# Recognition of a Thermoproteus PAE0736-like domain by a minibinder

The binder covers a largely helical surface of a PAE0736-like N-terminal domain-containing protein from Thermoproteus. Charged side chains lie there beside tyrosines, a cysteine and a methionine, offering both ion pairing and nonpolar packing.

Target sequence: MAVILATTIGGKEAAIARDLCDCLYGQGDTAVVCEPISPGVFYAKFSDKSVLDRCLSMKYFKAMIKRVELYDGVSDSAPSQGYSRARRVGKYIFIKF

Starting minibinder, 90 residues: MSKAEEILKEAEKAIEKVEKTDDLEEAKKIAKELVEFIAKEVKTPNAERFVKLMEKRYTEAKDPKQVLDVVRFIKRMFEDEDFAKLMGLE

The two are predicted to dock like this:
């Protein structure tokens, strides 16, 4: 499973996160988790990159999602080692190995 | 008129009706009618999954604005040609 960190219009992050996960789930990625983090920011855990890319390419998501960053994982604590990059956003730490 | 165009027209009617009501149960009835229309038009496994997901979403809505989000999302999805094809509309 992988994670994207996404930026939206502030105040819309909860609705857009749900819309994206419904798009992913509806197209067969049933293990998705999407949560708002802060104004204009949410994350999405996904398992099928091709399904994610299809959803993100839709006019609606292109218009509403400003920036997408790909990570290998998300947690509430920093791993002690074994990563090349970590970014804290809110209470979450996004990790790239 | 194609099935996709019929669905989009019905979705637009639903949006307009939900925008005009402040009654949650009336809004849910409008969303239910739209989702049932879609379920009759498209009977693929992908469409069945989508219909069930939309039913859950409007059923869980706590106010008419959340129902409006559902009917708008339906319209936005069927506006996408690849999504319509995935649902079985060609």
């Amino acid at each position: 499973m992988a994670v994207i960190l996404a930026t939206t219009i502030g105040g819309k992050e909860a609705a857009i996160a749900r819309d994206l996960c419904d798009c992913l789930y509806g197209q067969g990625d049933t293990a998705v988790v999407c949560e708002p983090i802060s104004p204009g920011v949410f994350y999405a855990k996904f398992s099928d990159k091709s399904v994610l890319d299809r959803c993100l390419s839709m006019k609606y998501f292109k218009a509403m999602i400003k920036r997408v960053e790909l990570y290998d994982g998300v947690s509430d604590s920093a791993p002690s080692q074994g990563y090349s990059r970590a970014r804290r956003v809110g209470k979450y730490i996004f990790i790239k190995f | 008129m194609s099935k996709a165009e019929e669905i989009l027209k019905e979705a637009e009617k639903a949006i307009e009706k939900v925008e005009k009501t402040d009654d949650l149960e009336e809004a849910k009835k409008i969303a239910k009618e739209l989702v049932e229309f879609i379920a009759k038009e498209v009977k693929t496994p992908n469409a069945e999954r989508f219909v069930k997901l939309m039913e859950k979403r409007y059923t869980e809505a706590k106010d008419p604005k959340q129902v409006l989000d559902v009917v708008r999302f339906i319209k936005r999805m069927f506006e996408d040609e690849d999504f319509a094809k995935l649902m079985g509309l060609e």

At the outset, binder helix 3 sets R49 and L53 against target Y25, while its R57 forms salt bridges with target D19 and D22, and its E60 with target R18. Binder F73, R76 and M77 in helix 4, D80 in a loop and L86 in helix 5 complete the interface. All structures and binding effects described here are computed, not measured.

Each candidate is made from, and compared with, the working design, meaning the best design so far.

## 1. M77W

M77W, in binder helix 4, is predicted to disfavor binding. The methionine rests against target C23 and M58, whereas the tryptophan variant has no reliably modelled placement. A rigid indole may be too bulky for a space that suits a flexible chain. Methionine stays.

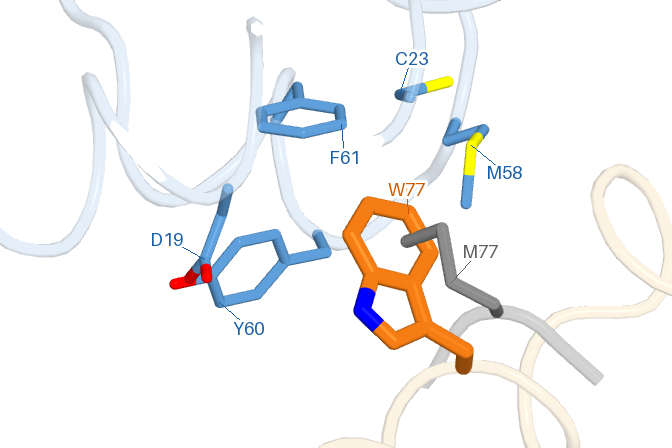
M77W, with the old side chain in gray, the new one in orange, and target D19, C23, M58, Y60 and F61 in blue. In every panel, a dashed line is a polar contact in that particular model; the description keeps to bonds found in a majority of the models.

## 2. F73I

It would seem that F73I leaves predicted affinity far lower. The helix 4 phenylalanine lies against target D19 and D22. The variant's binding geometry is uncertain, but a branched isoleucine plausibly cannot replace the reach and flat face of the ring.

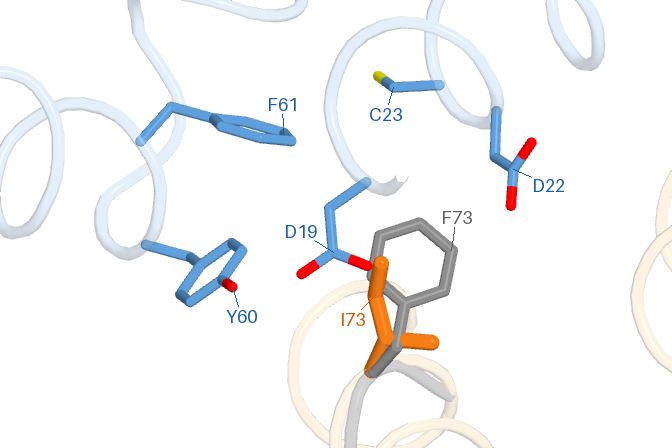
F73I laid onto the earlier design's pose, with target D19, D22, C23, Y60 and F61.

## 3. R76M

Swap in R76M and the design is expected to bind more weakly. Arginine reaches from helix 4 to target Y60, and its charged group may suit that aromatic ring in a way methionine cannot. No dependable model of the variant complex confirms this.

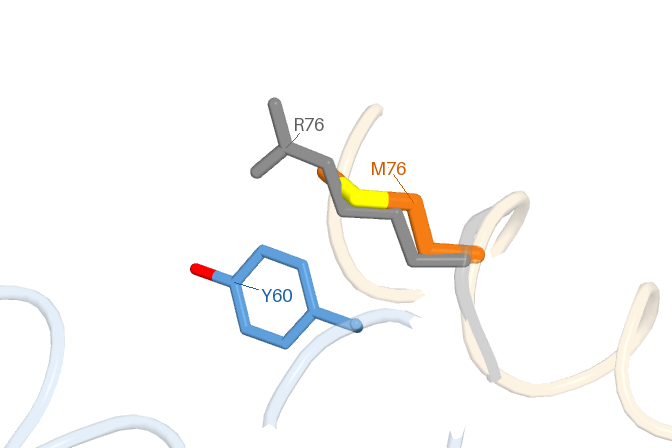
R76M beside target Y60.

## 4. L53F

The prediction for L53F is strongly affinity-reducing. Leucine in helix 3 fits against target D22 and Y25. With phenylalanine the binder cannot be placed with confidence, which may mean that the larger ring crowds this site.

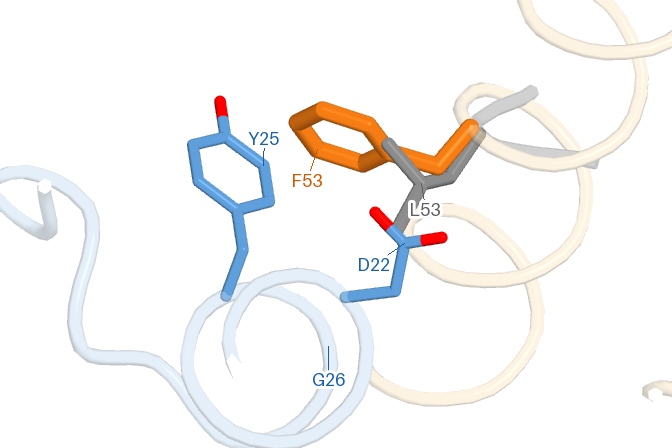
L53F with target D22, Y25 and G26.

## 5. D80Y

After D80Y, the binder is predicted to hold the target more loosely than the working design does. The loop aspartate touches target M58. Tyrosine might seem a good partner for methionine, but the variant's position is too uncertain for contacts to explain the loss.

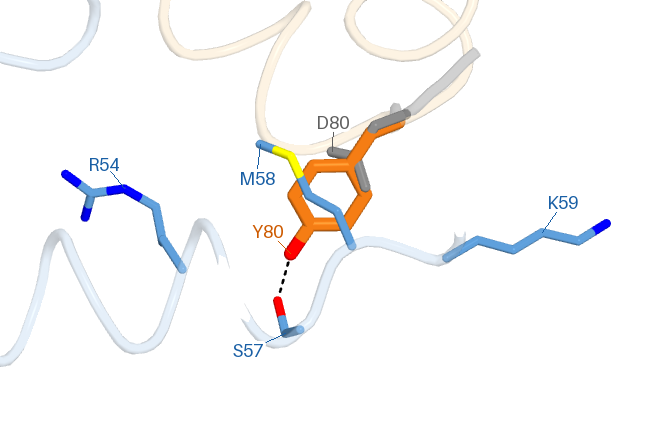
D80Y with target R54, S57, M58 and K59.

## 6. F73H

If F73H is built into the binder, the target is expected to find it a looser partner. What becomes of the packing against target D19 and D22 is unresolved. Histidine costs less than isoleucine did, suggesting that a flat ring helps and that a larger, nonpolar one helps more.

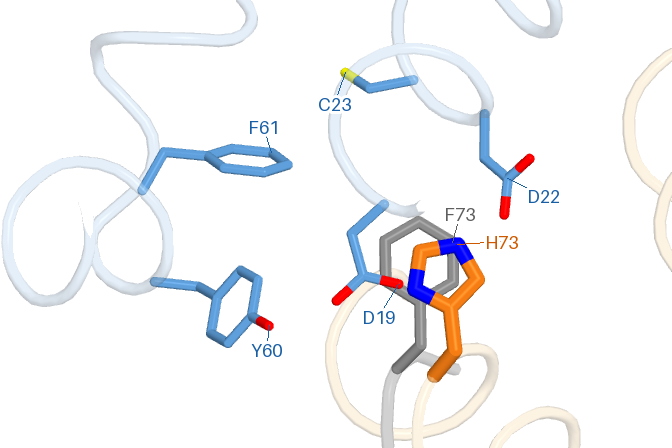
F73H with target D19, D22, C23, Y60 and F61.

## 7. R49I

R49I, in binder helix 3, has a roughly neutral influence on predicted binding. Both side chains lean on target Y25, so hydrocarbon contact appears sufficient here without a positive charge. The starting sequence remains the working design.

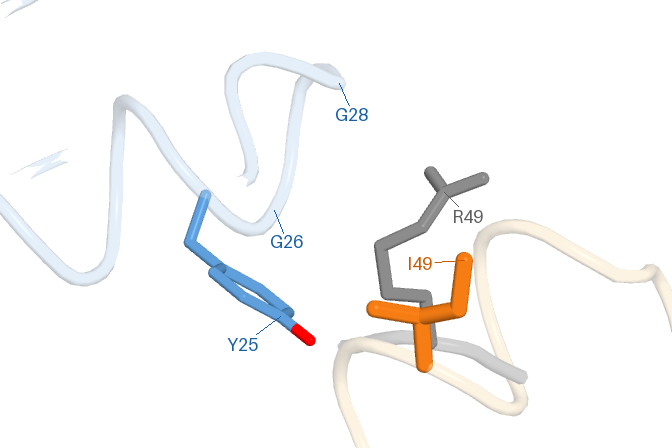
R49I with target Y25, G26 and G28.

## 8. I38V

I38V appears to leave computed affinity higher. This position in binder helix 2 makes no lasting contact with the target before or after, so direct contacts do not explain the gain. Removing a methylene group may adjust the binder's own packing. I38V enters the working design.

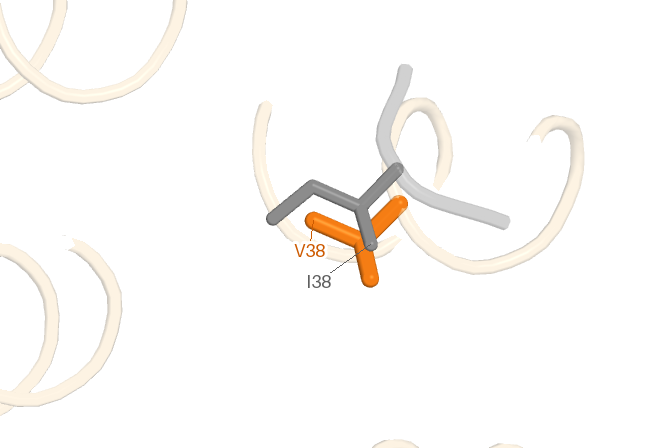
I38V, with no target residue close enough to be drawn.

## 9. R49N

With R49N swapped in, the modelled binder ends up weaker. In the working design, arginine lies along target Y25, G26 and G28 and hydrogen-bonds to the G26 backbone. Asparagine maintains none of these contacts. Since isoleucine was tolerated earlier, the likely shortcoming is too little nonpolar surface to engage the tyrosine.

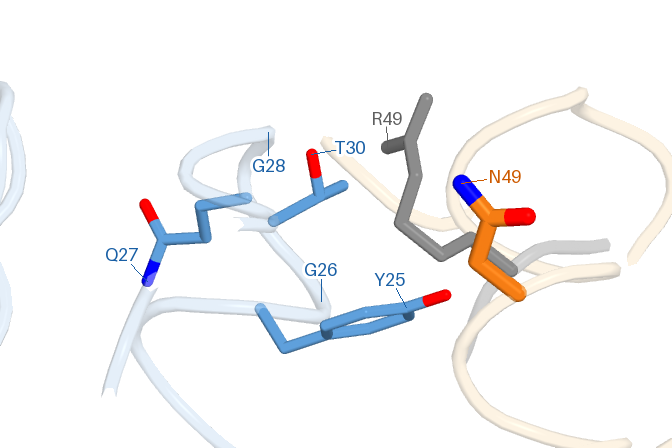
R49N with target Y25, G26, Q27, G28 and T30.

## 10. L86S

L86S is computed to be strongly affinity-enhancing. Leucine in helix 5 only rests against target Q27, while serine keeps that contact and adds a hydrogen bond. A small hydroxyl-bearing residue probably suits the polar glutamine better.

Elsewhere, binder N46 gains contact with target G26 and Q27, and binder D82 with target R54. Binder R49 stops packing against target G26, and binder F73 against target C23. The benefit may therefore include a wider resettling of the interface. L86S is carried forward with I38V.

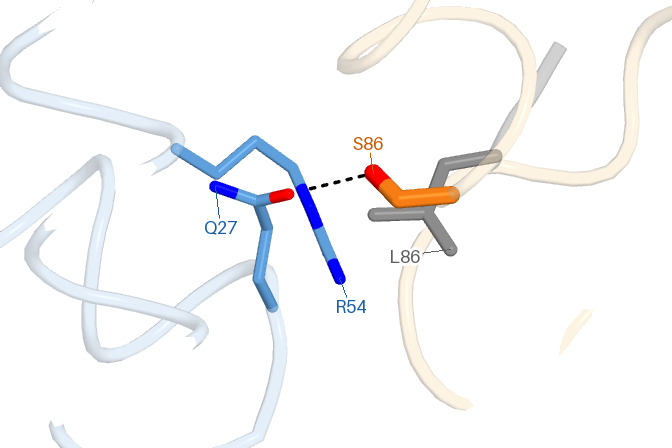
L86S with target Q27 and R54.

## 11. R57K

After R57K, the predicted hold on the target is far looser than that of the working design. The helix 3 arginine pairs with both target D19 and D22, despite the nearby positive charge of target R18. Lysine remains near that charge but bridges only to D22.

The salt bridge from binder E60 to target R18 also disappears, as does the packing of binder N46 on target G26 and binder M54 on target D22. The broad guanidinium group seems to anchor this region by spanning both carboxylates. Arginine is retained.

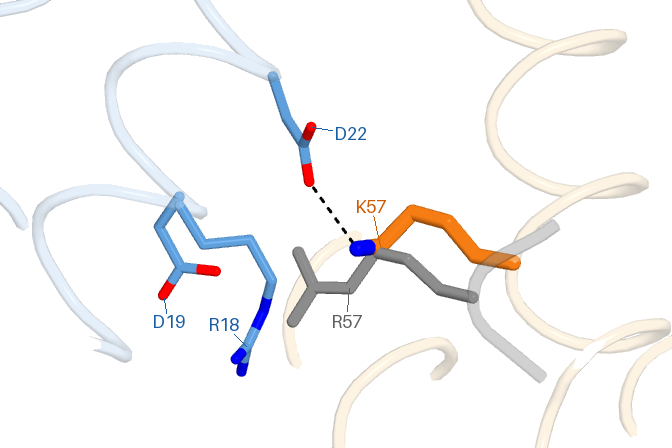
R57K with target R18, D19 and D22.

## 12. L53V

If L53V is introduced, the target is predicted to find the binder a tighter partner. Valine preserves the contacts with target D22 and Y25. Binder R49 now settles against target G26 and G28, and binder F73 reaches target F61, although binder D82 leaves target R54 and binder F83 leaves target C23 and Q27.

Taken with the phenylalanine result, this suggests that a smaller nonpolar residue lets helix 3 sit more snugly. L53V joins the working design.

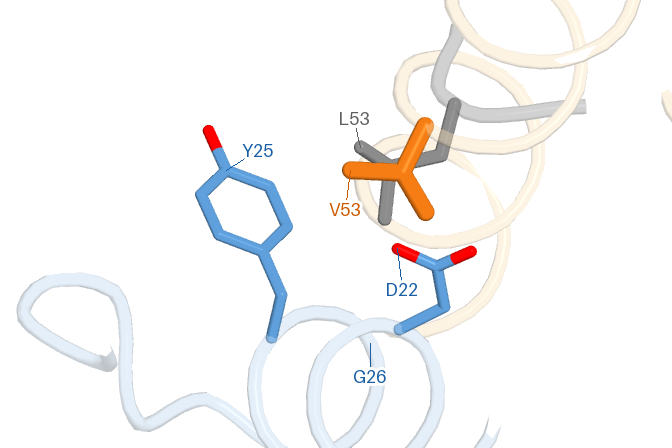
L53V with target D22, Y25 and G26.

## 13. N46S

N46S, in binder helix 3, disfavors binding in the model. Asparagine covers target G26 and Q27, but serine only grazes G26 and is probably too short. A new hydrogen bond from binder R49 to the target G26 backbone does not make up the difference.

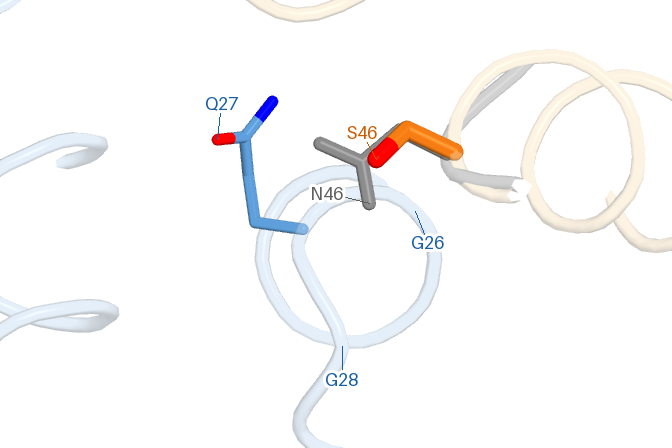
N46S with target G26, Q27 and G28.

## 14. D80Y

On the present working design, D80Y would seem to leave predicted affinity far lower. Both residues touch target M58, but tyrosine trades a hydrogen bond to the target K59 backbone for one to target S57. Binder F73 also loses target F61.

New packing of binder D82 on target R54, and of binder F83 and S86 on target Q27, fails to compensate. The compact aspartate may position the loop better, consistent with its advantage in both backgrounds.

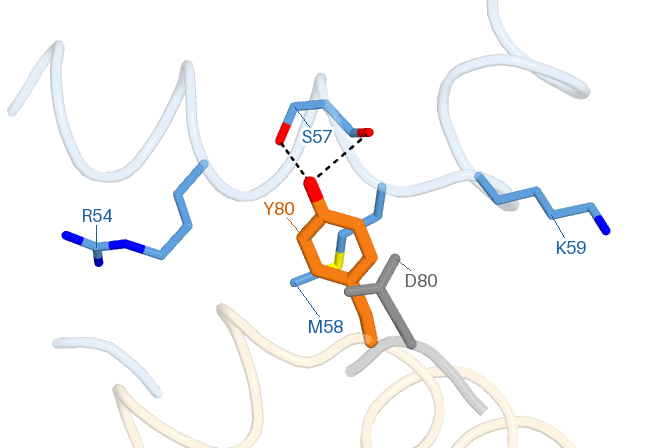
D80Y with target R54, S57, M58 and K59.

## 15. N46R

Swap in N46R and the expected result is a much weaker binder. Arginine contacts target Q27 and hydrogen-bonds to its backbone, but gives up target G26. Binder R49 loses its hydrogen bond to the target Y25 backbone, and binder F73 exchanges target Y60 and F61 for C23. The long side chain may win its local bond by displacing the rest of the interface.

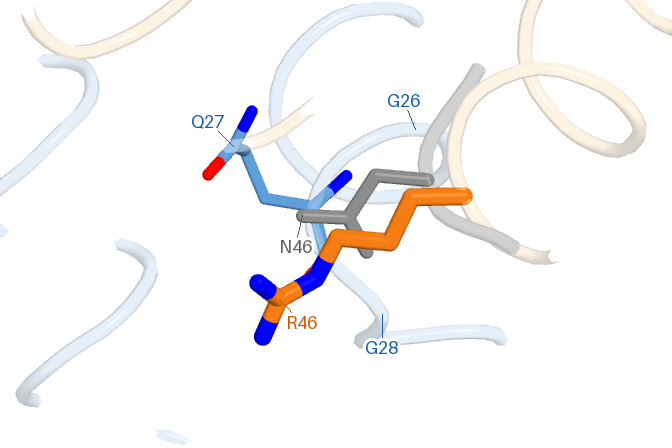
N46R with target G26, Q27 and G28.

## 16. N46Y

The computed effect of N46Y is strongly affinity-reducing. Contact shifts from target G26 and Q27 to Q27 and G28. Binder R49 loses both target G28 and its bond to the target Y25 backbone, while binder F73 parts from target F61. The ring may intrude on space that binder R49 uses. Asparagine stays.

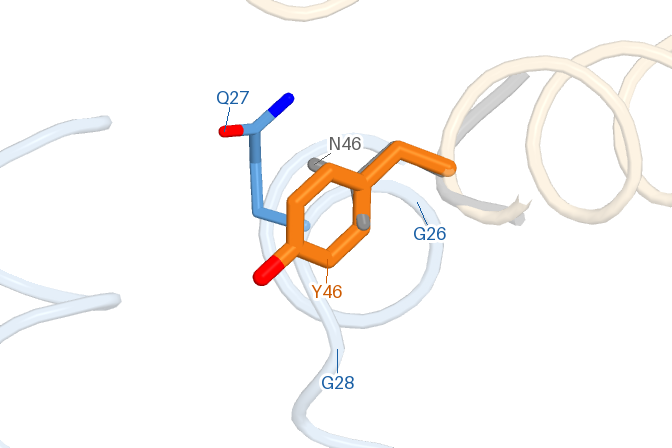
N46Y with target G26, Q27 and G28.

## 17. M54N

After M54N, the binder is modelled as holding the target far more loosely than the working design does. The helix 3 methionine reaches target D22, whereas asparagine has no persistent partner on the target. Binder R49 loses target G26 and binder F73 loses target Y60 and F61, though binder F83 gains target Q27. A long nonpolar chain here probably supports the surrounding packing, and methionine is kept.

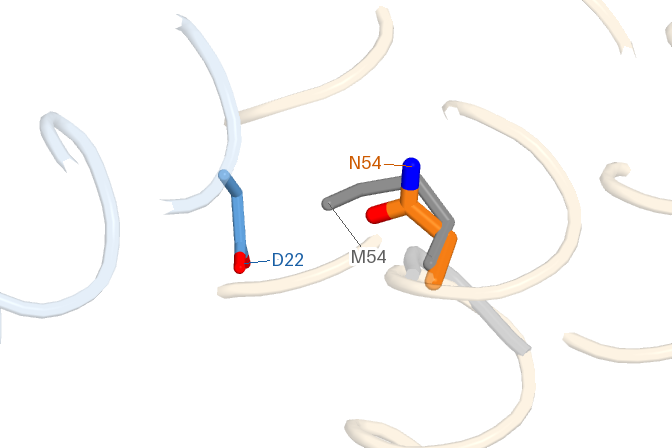
M54N beside target D22.

## The final design and what the target favors

The best design carries I38V+L53V+L86S. It is predicted to bind far better than the start, and its interface is modelled with confidence.

Final sequence: MSKAEEILKEAEKAIEKVEKTDDLEEAKKIAKELVEFVAKEVKTPNAERFVKVMEKRYTEAKDPKQVLDVVRFIKRMFEDEDFAKSMGLE

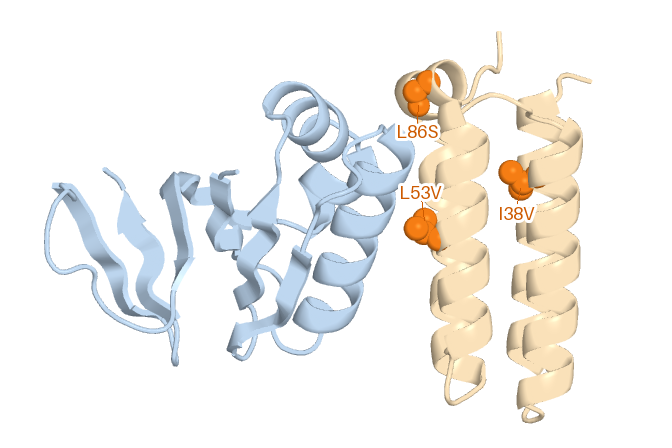
The final complex, with the target in pale blue, the binder in pale orange, and the side chains that differ from the start as orange spheres.

At the charged patch, the predictions favor arginine at binder position 57, spanning target D19 and D22; lysine's matching charge is not enough. Binder E60 pairs with target R18, though no candidate tests it. Beside them, the preference is for methionine at binder position 54 and a small nonpolar residue at 53, with valine ahead of leucine and phenylalanine well behind.

On binder helix 4, the predictions favor F73, extending from the target aspartates to target Y60 and F61. Binder R76 also meets target Y60, and a flexible binder M77 meets target M58 and F61. In the following loop, binder D80 bonds to the target K59 backbone.

Along target Y25 to G28, the favored binder residues are a medium-sized asparagine at 46, serine at 86 to hydrogen-bond with target Q27, and a side chain at 49 that can lie against target Y25. Away from the interface, valine is preferred to isoleucine at binder position 38.

The predictions argue against added bulk at binder positions 46, 53, 77 and 80, and against short polar replacements at 49 and 54. A new hydrogen bond appears worthwhile only when the surrounding fit survives it.